# A nanobody against an aspartate/homoserine dehydrogenase NAD-binding domain-containing protein

An aspartate on a strand marks this site, with a largely nonpolar patch and an acidic loop nearby. The target is an aspartate/homoserine dehydrogenase NAD-binding domain-containing protein, possibly one domain of it. Every binding verdict here is a prediction from a modelled interface, with neither structures nor outcomes measured.

Target sequence: MSQPLNIGIAGLGTVGAGLVRLVTDHGSDLATRAGRAIDITAVSARDKKADRGIDISAIPWHDDPLALAADDGIDVVVELIGGSDGVAKDLCEAAIQNGKHVERHSARRRCCPPGSGNRS

Starting nanobody: EVQLVESGGGLVKPGGSLRLSCAASGFTFSDSHMAWFRQAPGKEREFVSAIYDGDRTSYADSVKGRFTISRDNAKNSLYLQMNSLRAEDTAVYYCAAKETGLSTYPFGYWGQGTLVTVSS

Predicted starting complex, target first:
């Protein structure tokens, strides 16, 4: 049985909350197309009490997004905070150091060496 | 039928310790993510600690270093050792479960909770 793809989401703005809803509402379709289940293992965001249209009281929550890089249950960090320096960069670096894959939504944001991924 | 039954709560003085237990049935325990959440009076339920398949663990910042999650797959039991208890740890503690490969978000199985009161 293939293992699920366990993701940690940093940033729950419109894109991040939308990703949670997409996985929740269409998880079976996504699993069929990807060939493996997709699990949202933990999340982190700046304002825990903001209304995002999702129930965060039933997901593991980390106040510090760097804890996603250290969470042993996470294989992939999806970085949706943004910015080329600061916490988003620190998160990407820590995740890579801990052997995790990093996915970024914003074009041309670097958390890896220059030249990565700009044709996706 | 999935059942999660917590026990071990009680009244304890600040600085004291308690060990919570959760007996689980009705699903494949060893293939699940297990977690403790808690809800203090007048507050929203919050994440405390999780243990994943392969016994990998995660902790909320507020309990890291004081609480230890563990499980015994032979007994279908989840544990939370709580040391150095503080008044802010007063809450109803809930055992929660999520089967891997089927659930993408959130924890879907919940116990009824056990009350921990930390008071002088």
């Amino acid at each position: 049985m293939s293992q699920p793809l366990n993701i940690g989401i940093a940033g729950l703005g419109t894109v991040g909350a939308g990703l949670v809803r997409l996985v929740t509402d269409h998880g079976s379709d996504l699993a069929t197309r990807a060939g493996r289940a997709i699990d949202i293992t933990a999340v982190s965001a700046r304002d825990k009490k903001a209304d995002r249209g999702i129930d965060i009281s039933a997901i593991p929550w980390h106040d510090d997004p760097l804890a996603l890089a250290a969470d042993d249950g996470i294989d992939v960090v999806v970085e949706l905070i943004g910015g080329s320096d600061g916490v988003a960069k620190d998160l990407c670096e820590a995740a890579i150091q801990n052997g995790k894959h990093v996915e970024r939504h914003s074009a041309r944001r670097r958390c890896c060496p220059p030249g990565s991924g700009n044709r996706s | 039928e999935v059942q999660l039954v917590e026990s071990g709560g009680g009244l304890v003085k600040p600085g004291g310790s308690l060990r919570l237990s959760c007996a689980a049935s009705g699903f494949t325990f060893s293939d699940s993510h297990m977690a403790w959440f808690r809800q203090a009076p007048g507050k929203e339920r919050e994440f405390v600690s999780a243990i994943y398949d392969g016994d990998r663990t995660s902790y909320a910042d507020s309990v890291k270093g004081r609480f230890t999650i563990s499980r015994d797959n032979a007994k279908n039991s989840l544990y939370l050792q709580m040391n150095s208890l503080r008044a802010e740890d007063t809450a109803v503690y809930y055992c929660a479960a999520k089967e891997t490969g089927l659930s993408t978000y959130p924890f879907g199985y919940w116990g009824q909770g056990t009350l921990v009161t930390v008071s002088s």

Numbering is sequential along each chain and follows no antibody scheme. Each step edits the template, meaning the best design so far.

At the start, binder Lys98 forms a salt bridge with that aspartate, target Asp39. Other CDR3 residues lie against target Val23, Thr24, Ile40 and Ala58. CDR2 meets the target loop from Asp71 to Gly73, and the framework covers target Ser57 to Pro60.

## CDR3 along the target strand

Step 1 makes Lys98His, Thr104Gln and Pro106Tyr in CDR3, and the design ranks far lower. In the template, Lys98 pairs with target Asp39, Thr104 hydrogen-bonds to the backbone of target Val23 and Ile40, and Pro106 rests on target Ala58. The variant has no reliable pose, so a lost salt bridge and crowding by larger side chains are only possible causes.

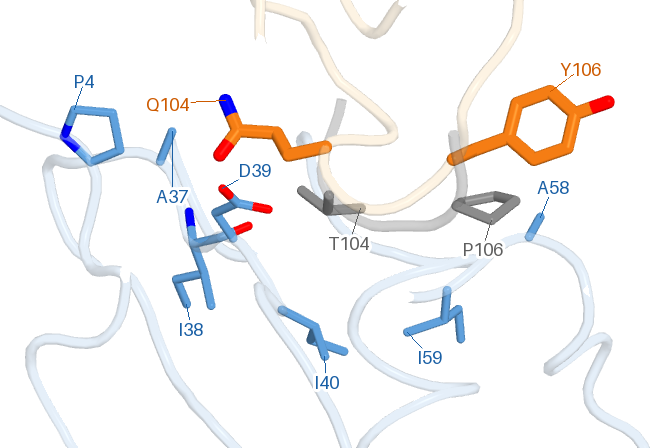
Pro106Tyr and Thr104Gln near target Ile38, Asp39, Ile40 and Ala58, with old side chains gray, new ones orange and target residues blue. Only one of the repeated predictions is pictured each time, with dashes for its possible hydrogen bonds; a bond that most other predictions lack is treated as absent in the text.

With Thr104Gly and Gly108Asp in step 2, the modelled interface deteriorates. Glycine only grazes target Val23, Ile38 and Ile40, where threonine makes close contacts, and binder Phe107 loses its backbone hydrogen bond to target Ala58. Position 108 has no steady contact either way. A more flexible loop may lie less well along the strand.

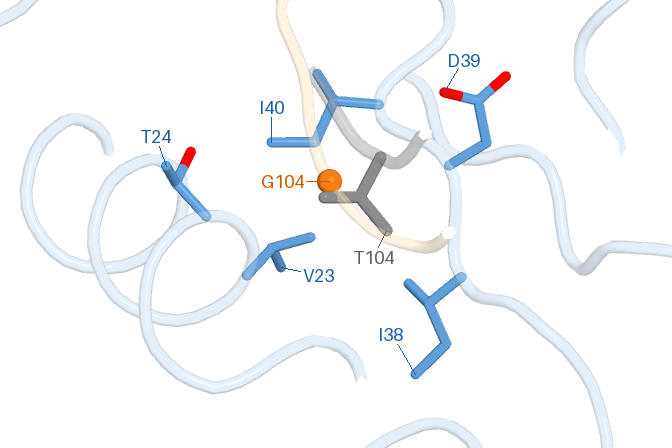
Thr104Gly beside target Val23, Thr24, Ile38 and Ile40.

## CDR2 and the acidic loop

Step 3 combines Tyr52Trp and Ser58Asn in CDR2 with Gly101Ala in CDR3, and underperforms in silico. Tyr52 and Ser58 both hydrogen-bond to target Asp71 in the template, while Gly101 skims target Pro4 and Ala37. All three replacements add bulk, but the variant cannot be placed well enough to show whether that matters.

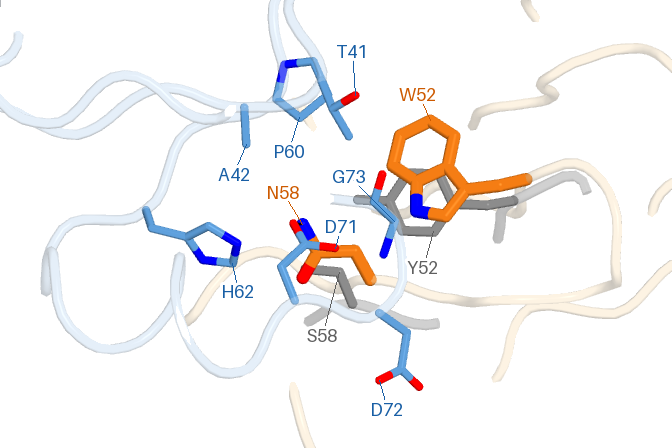
Tyr52Trp and Ser58Asn with target Thr41, His62 and Asp71.

Tyr52Gly and Arg56Pro, in step 4, are predicted to weaken binding. Glycine gives up the tyrosine's contacts with target Thr41, Asp71 and Gly73. Proline still lies against target Asp72 and Gly73, but lacks the arginine's hydrogen bond to the Asp72 backbone and its positive charge. Binder Pro106 also leaves target Ala58.

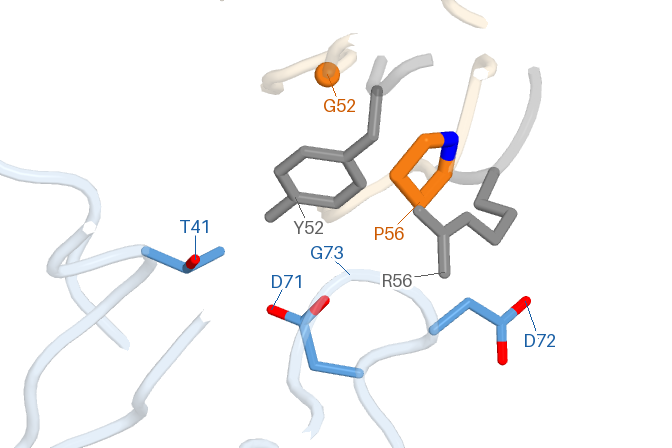
Arg56Pro and Tyr52Gly with target Thr41, Asp71, Asp72 and Gly73.

Step 5 pairs His33Arg in CDR1 with Ser58Tyr and ranks lower. In the template, His33 only brushes target Asn6, Asp39 and Thr41, whereas Ser58 hydrogen-bonds to target His62 and Asp71. A ring may not fit the serine's space, though the new pose is uncertain and the edits cannot be separated.

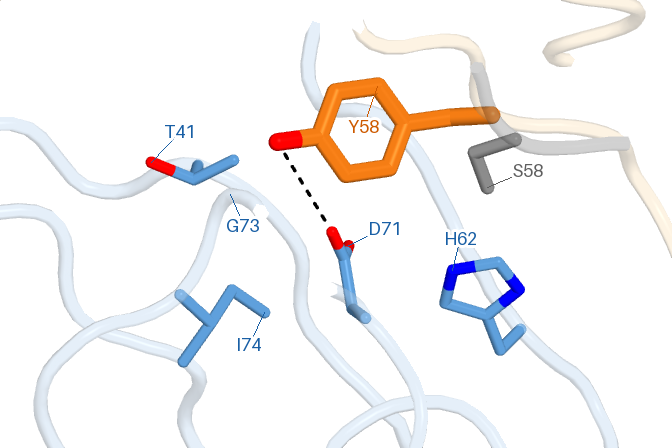
Ser58Tyr among target Thr41, His62 and Asp71.

Step 6, Arg56Thr with Ser103Asn in CDR3, is predicted to bind far more weakly. It removes the arginine that bonds to the backbone of target Asp72, along with a serine that scarcely reaches target Asp39. No dependable pose emerges, but losing a positive charge beside an acidic loop is a plausible cost.

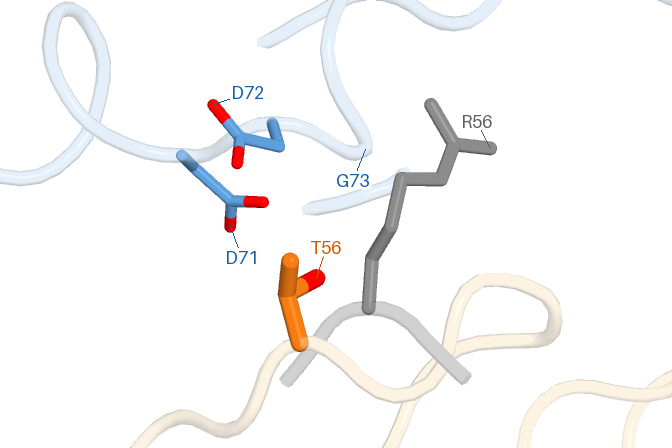
Arg56Thr beside target Asp71, Asp72 and Gly73.

After Arg56Ser and Ser58Gly in step 7, the design ranks far lower. The original side chains supply hydrogen bonds to target His62, Asp71 and Asp72. The model cannot settle on a placement, and shortening both may leave CDR2 with too little hold on the loop.

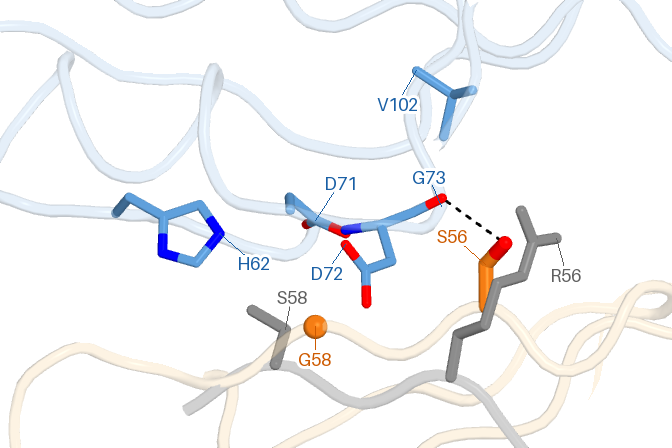
Arg56Ser and Ser58Gly with target His62, Asp71 and Asp72.

## CDR3 and the nonpolar patch

Step 8 introduces Tyr105Glu and Pro106Leu, and the ranking is essentially unchanged. Tyr105 contacts target Val20, Thr24, Ile40 and Ile59 and bonds to the backbone of target Asp55, whereas glutamate keeps only Ile40. Binder Arg56 also loses its bond to target Asp72. Leucine reaches target Ile59 as well as Ala58, which may compensate. The template stays as it is.

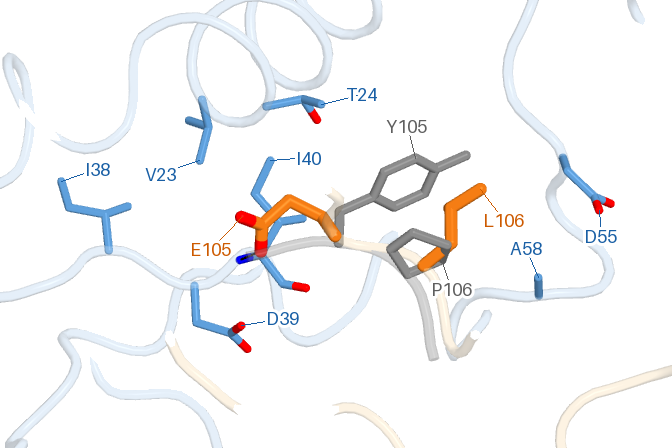
Tyr105Glu and Pro106Leu with target Thr24, Ile40, Asp55 and Ala58.

## CDR2 between strand and loop

Step 9 makes Tyr52His, Thr57Arg and Tyr59His in CDR2 and performs about the same in silico. His52 keeps target Thr41 but loses Asp71 and Gly73, and Arg57, like the threonine, stays at the fringe of the acidic loop. His59 gains a backbone hydrogen bond to target His62 as binder Ser58 loses its own bond there. These edits are not kept.

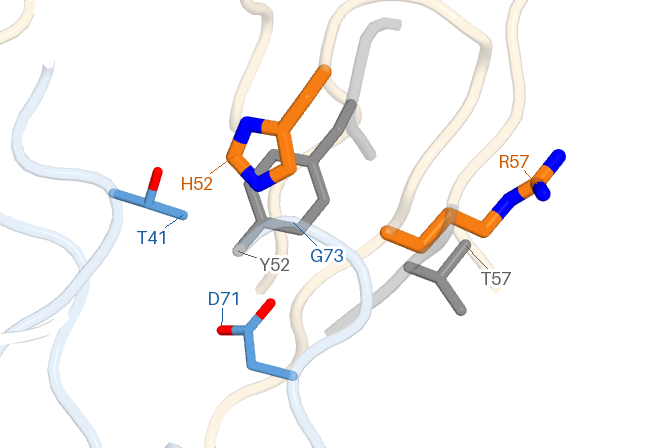
Tyr52His and Thr57Arg with target Thr41, Asp71 and Gly73.

Thr57Tyr and Ser58Leu follow in step 10, and the modelled interface deteriorates. Leucine leans on target Thr41 and Asp71 but cannot form the serine's hydrogen bonds, probably a poor trade beside a carboxylate. Tyr57 makes only glancing contact, and binder Phe107 loses its backbone bond to target Ala58.

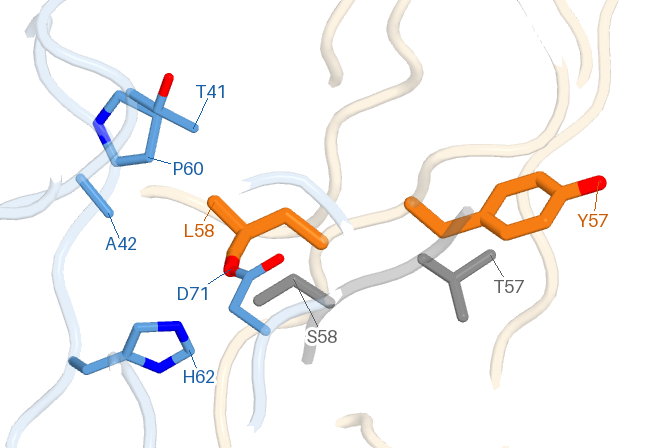
Ser58Leu and Thr57Tyr with target Thr41, His62 and Asp71.

In step 11, His33Asn in CDR1 and Tyr52Glu are predicted to weaken binding. The histidine contributes little contact, but the tyrosine bonds to target Asp71, which a glutamate could repel. Without a trustworthy pose, this remains an inference.

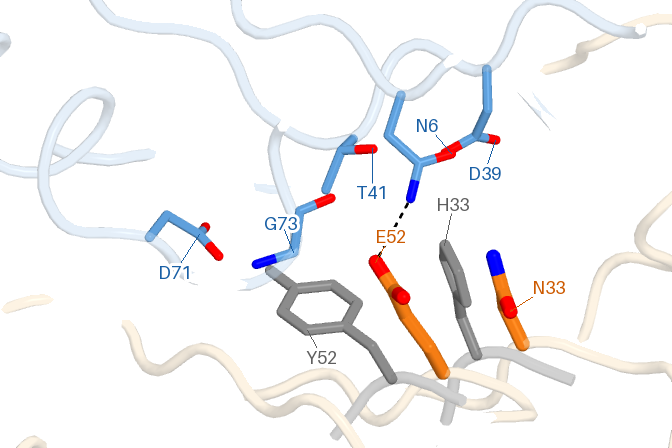
Tyr52Glu and His33Asn with target Asn6, Asp39, Thr41 and Asp71.

Step 12 combines Tyr52Val and Thr57Gln with Thr100Leu in CDR3, and outperforms the template in silico. Valine retains only target Gly73, but Gln57 forms backbone hydrogen bonds with target Asp72, which the threonine hardly reaches. Leu100 gives a previously idle position a nonpolar partner, target Pro4. Binder His33 and Asp53 settle against target Asp39 and Gln3 respectively, while Ser58 trades its bond to target His62 for closer contact with Asp71. The gains appear to outweigh the lost ring, and all three edits enter the template.

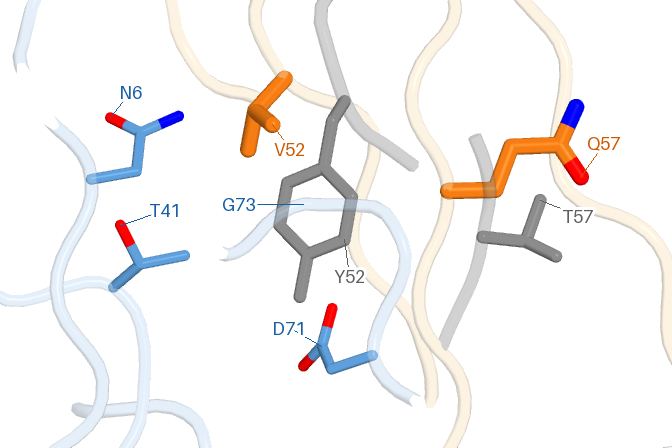
Tyr52Val and Thr57Gln with target Asn6, Thr41, Asp71 and Gly73.

Step 13 makes Val52Tyr and Asp55Gly in CDR2, and the design ranks far lower. In the template, Val52 touches target Gly73 and binder Asp55 lies at the edge of target Asp72. These contacts do not explain the drop, and no clear pose emerges. Since the starting design accommodates tyrosine, the glycine or the changed surroundings may be responsible.

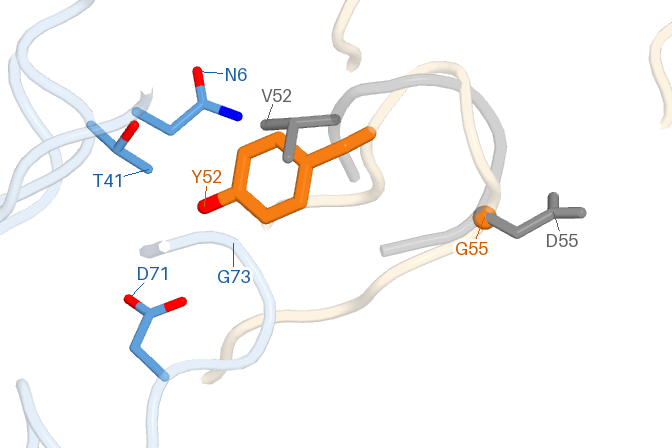
Val52Tyr and Asp55Gly with target Asn6, Thr41, Asp71 and Gly73.

## CDR3 beside target Ala58 and Pro60

With Pro106His and Phe107Tyr in step 14, the design is predicted to bind more tightly. His106 rests on target Ala58 as the proline does, and Tyr107 keeps both the backbone bond to Ala58 and the contact with target Pro60. The unchanged contacts leave the gain unexplained. Both edits are carried forward.

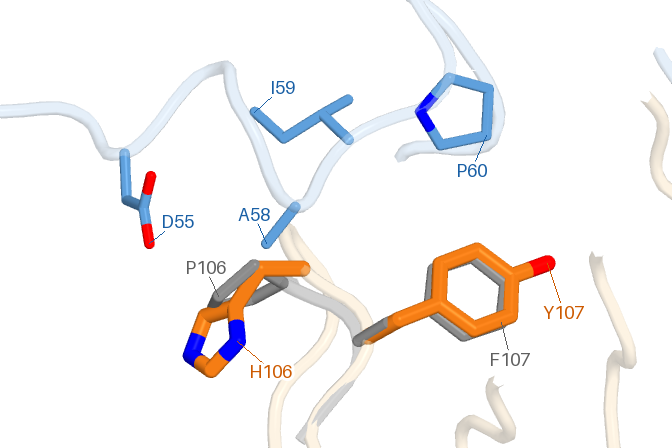
Phe107Tyr and Pro106His with target Asp55, Ala58, Ile59 and Pro60.

## CDR1 facing target Asp39

Step 15 makes His33Arg in CDR1 and Glu99Asp in CDR3, and the modelled interface improves. His33 by now hydrogen-bonds to target Asp39; the longer, charged arginine forms a salt bridge there and also bonds to target Asn6. Binder Lys98 and Leu100 close in on Asp39 and Phe37 reaches target Pro60, while Tyr105 leaves target Val20 and Ile54. Position 99 has no steady contact, so arginine is the likelier contributor, although it is not isolated and also appears in the lower-ranked step 5. Both edits join the template.

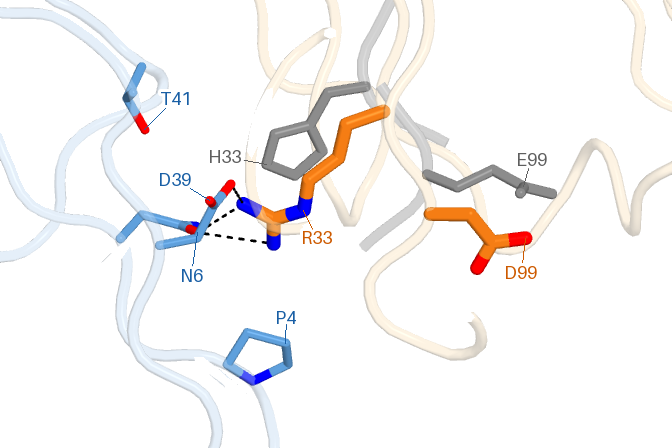
His33Arg and Glu99Asp with target Pro4, Asn6, Asp39 and Thr41.

Step 16 brings Arg33Lys, Val52Ile and Leu100Lys, one in each CDR, and underperforms in silico. Lys33 keeps the salt bridge but loses the bond to target Asn6, which Ile52 now touches. Lys100 gives up the leucine's contacts with target Pro4 and Asp39, and binder Ser103 loses a hydrogen bond to target Ser28. Positive charge alone seems insufficient here.

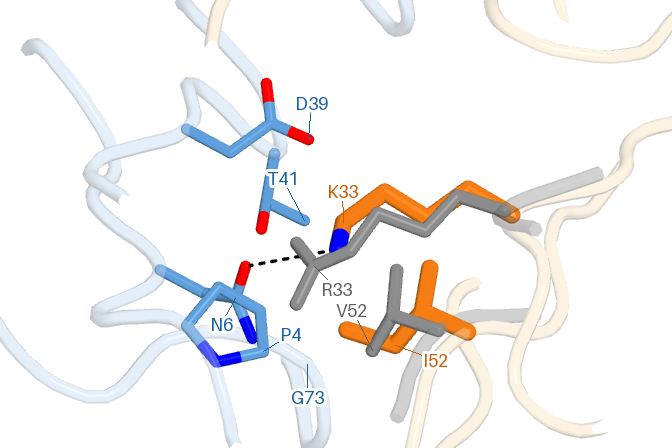
Arg33Lys and Val52Ile with target Asn6, Asp39 and Gly73.

Arg33Leu and the CDR3 edit Tyr105Pro, in step 17, are predicted to weaken binding greatly. Leucine forms neither the salt bridge to target Asp39 nor the bond to Asn6. The template's Tyr105 now spreads over target Val23, Thr24, Gly27, Ser28, Ala37 and Ile38, whereas proline sits against target Val20, Ile40 and Ile59. Either change could account for the fall.

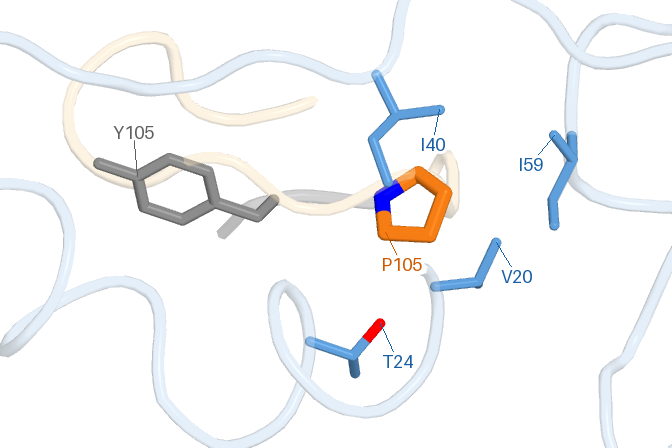
Tyr105Pro with target Val20, Thr24, Ile40 and Ile59, the old binder laid onto the new pose.

Step 18 combines Arg33Tyr, Val52Tyr and His106Pro, and ranks lower. Tyr33 bonds to target Asn6 and touches Pro4 and Asp39, but cannot form a salt bridge. Tyr52 adds target Thr41 without regaining its bond to Asp71. His106, which now lies on target Thr24, gives way to a proline that only skims Ala58. The missing charge pair is one plausible cause.

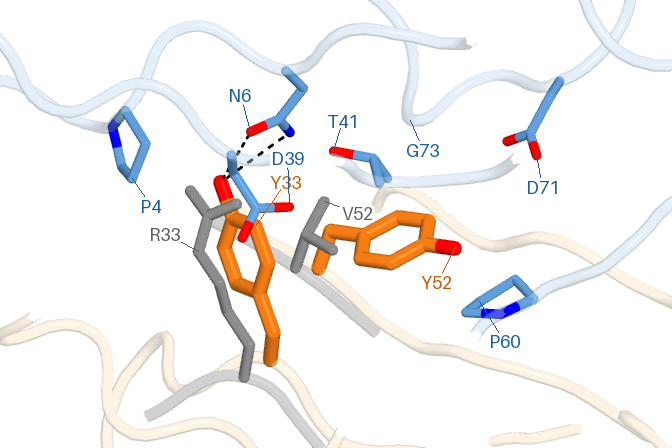
Arg33Tyr and Val52Tyr with target Asn6, Asp39, Thr41 and Gly73.

## The whole interface

The best design is the template from step 15, carrying His33Arg, Tyr52Val, Thr57Gln, Glu99Asp, Thr100Leu, Pro106His and Phe107Tyr. It ranks far higher than the start, and its interface is predicted with confidence.

Final sequence: EVQLVESGGGLVKPGGSLRLSCAASGFTFSDSRMAWFRQAPGKEREFVSAIVDGDRQSYADSVKGRFTISRDNAKNSLYLQMNSLRAEDTAVYYCAAKDLGLSTYHYGYWGQGTLVTVSS

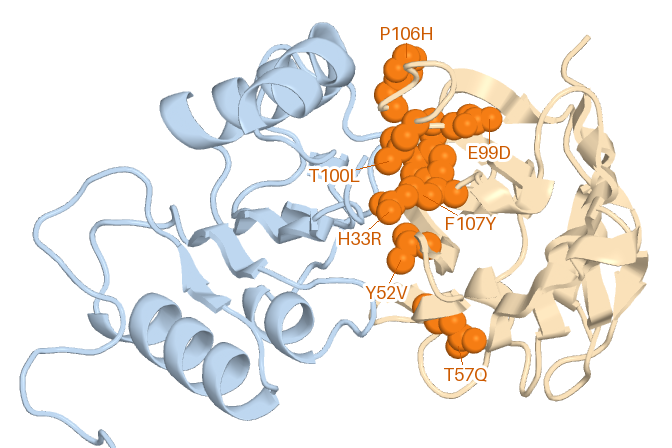
The final complex, with the target pale blue, the binder pale orange and side chains that differ from the start as orange spheres.

The predictions favor a binder that surrounds target Asp39: arginine at 33, which offers both a salt bridge and a hydrogen bond to target Asn6, lysine at 98, and a nonpolar leucine at 100 that also reaches target Pro4. At the acidic loop they favor Arg56, which pairs with target Asp75 in the final model, and a small hydrogen-bonding serine at 58, alongside Val52 and Gln57. Rings at binder 105 to 107 cover the target helix around Thr24 and the loop at Pro60, supported by framework Phe37, Phe47 and Trp110, although glutamate at 105 with leucine at 106 is tolerated in the starting design.

Because the edits come in groups, the cautions apply to combinations. The predictions disfavor designs that replace Arg33, Arg56 or Lys98, swap Ser58 for glycine or a larger residue, put glycine at 52 or 104, or place glutamate at 52 or lysine at 100.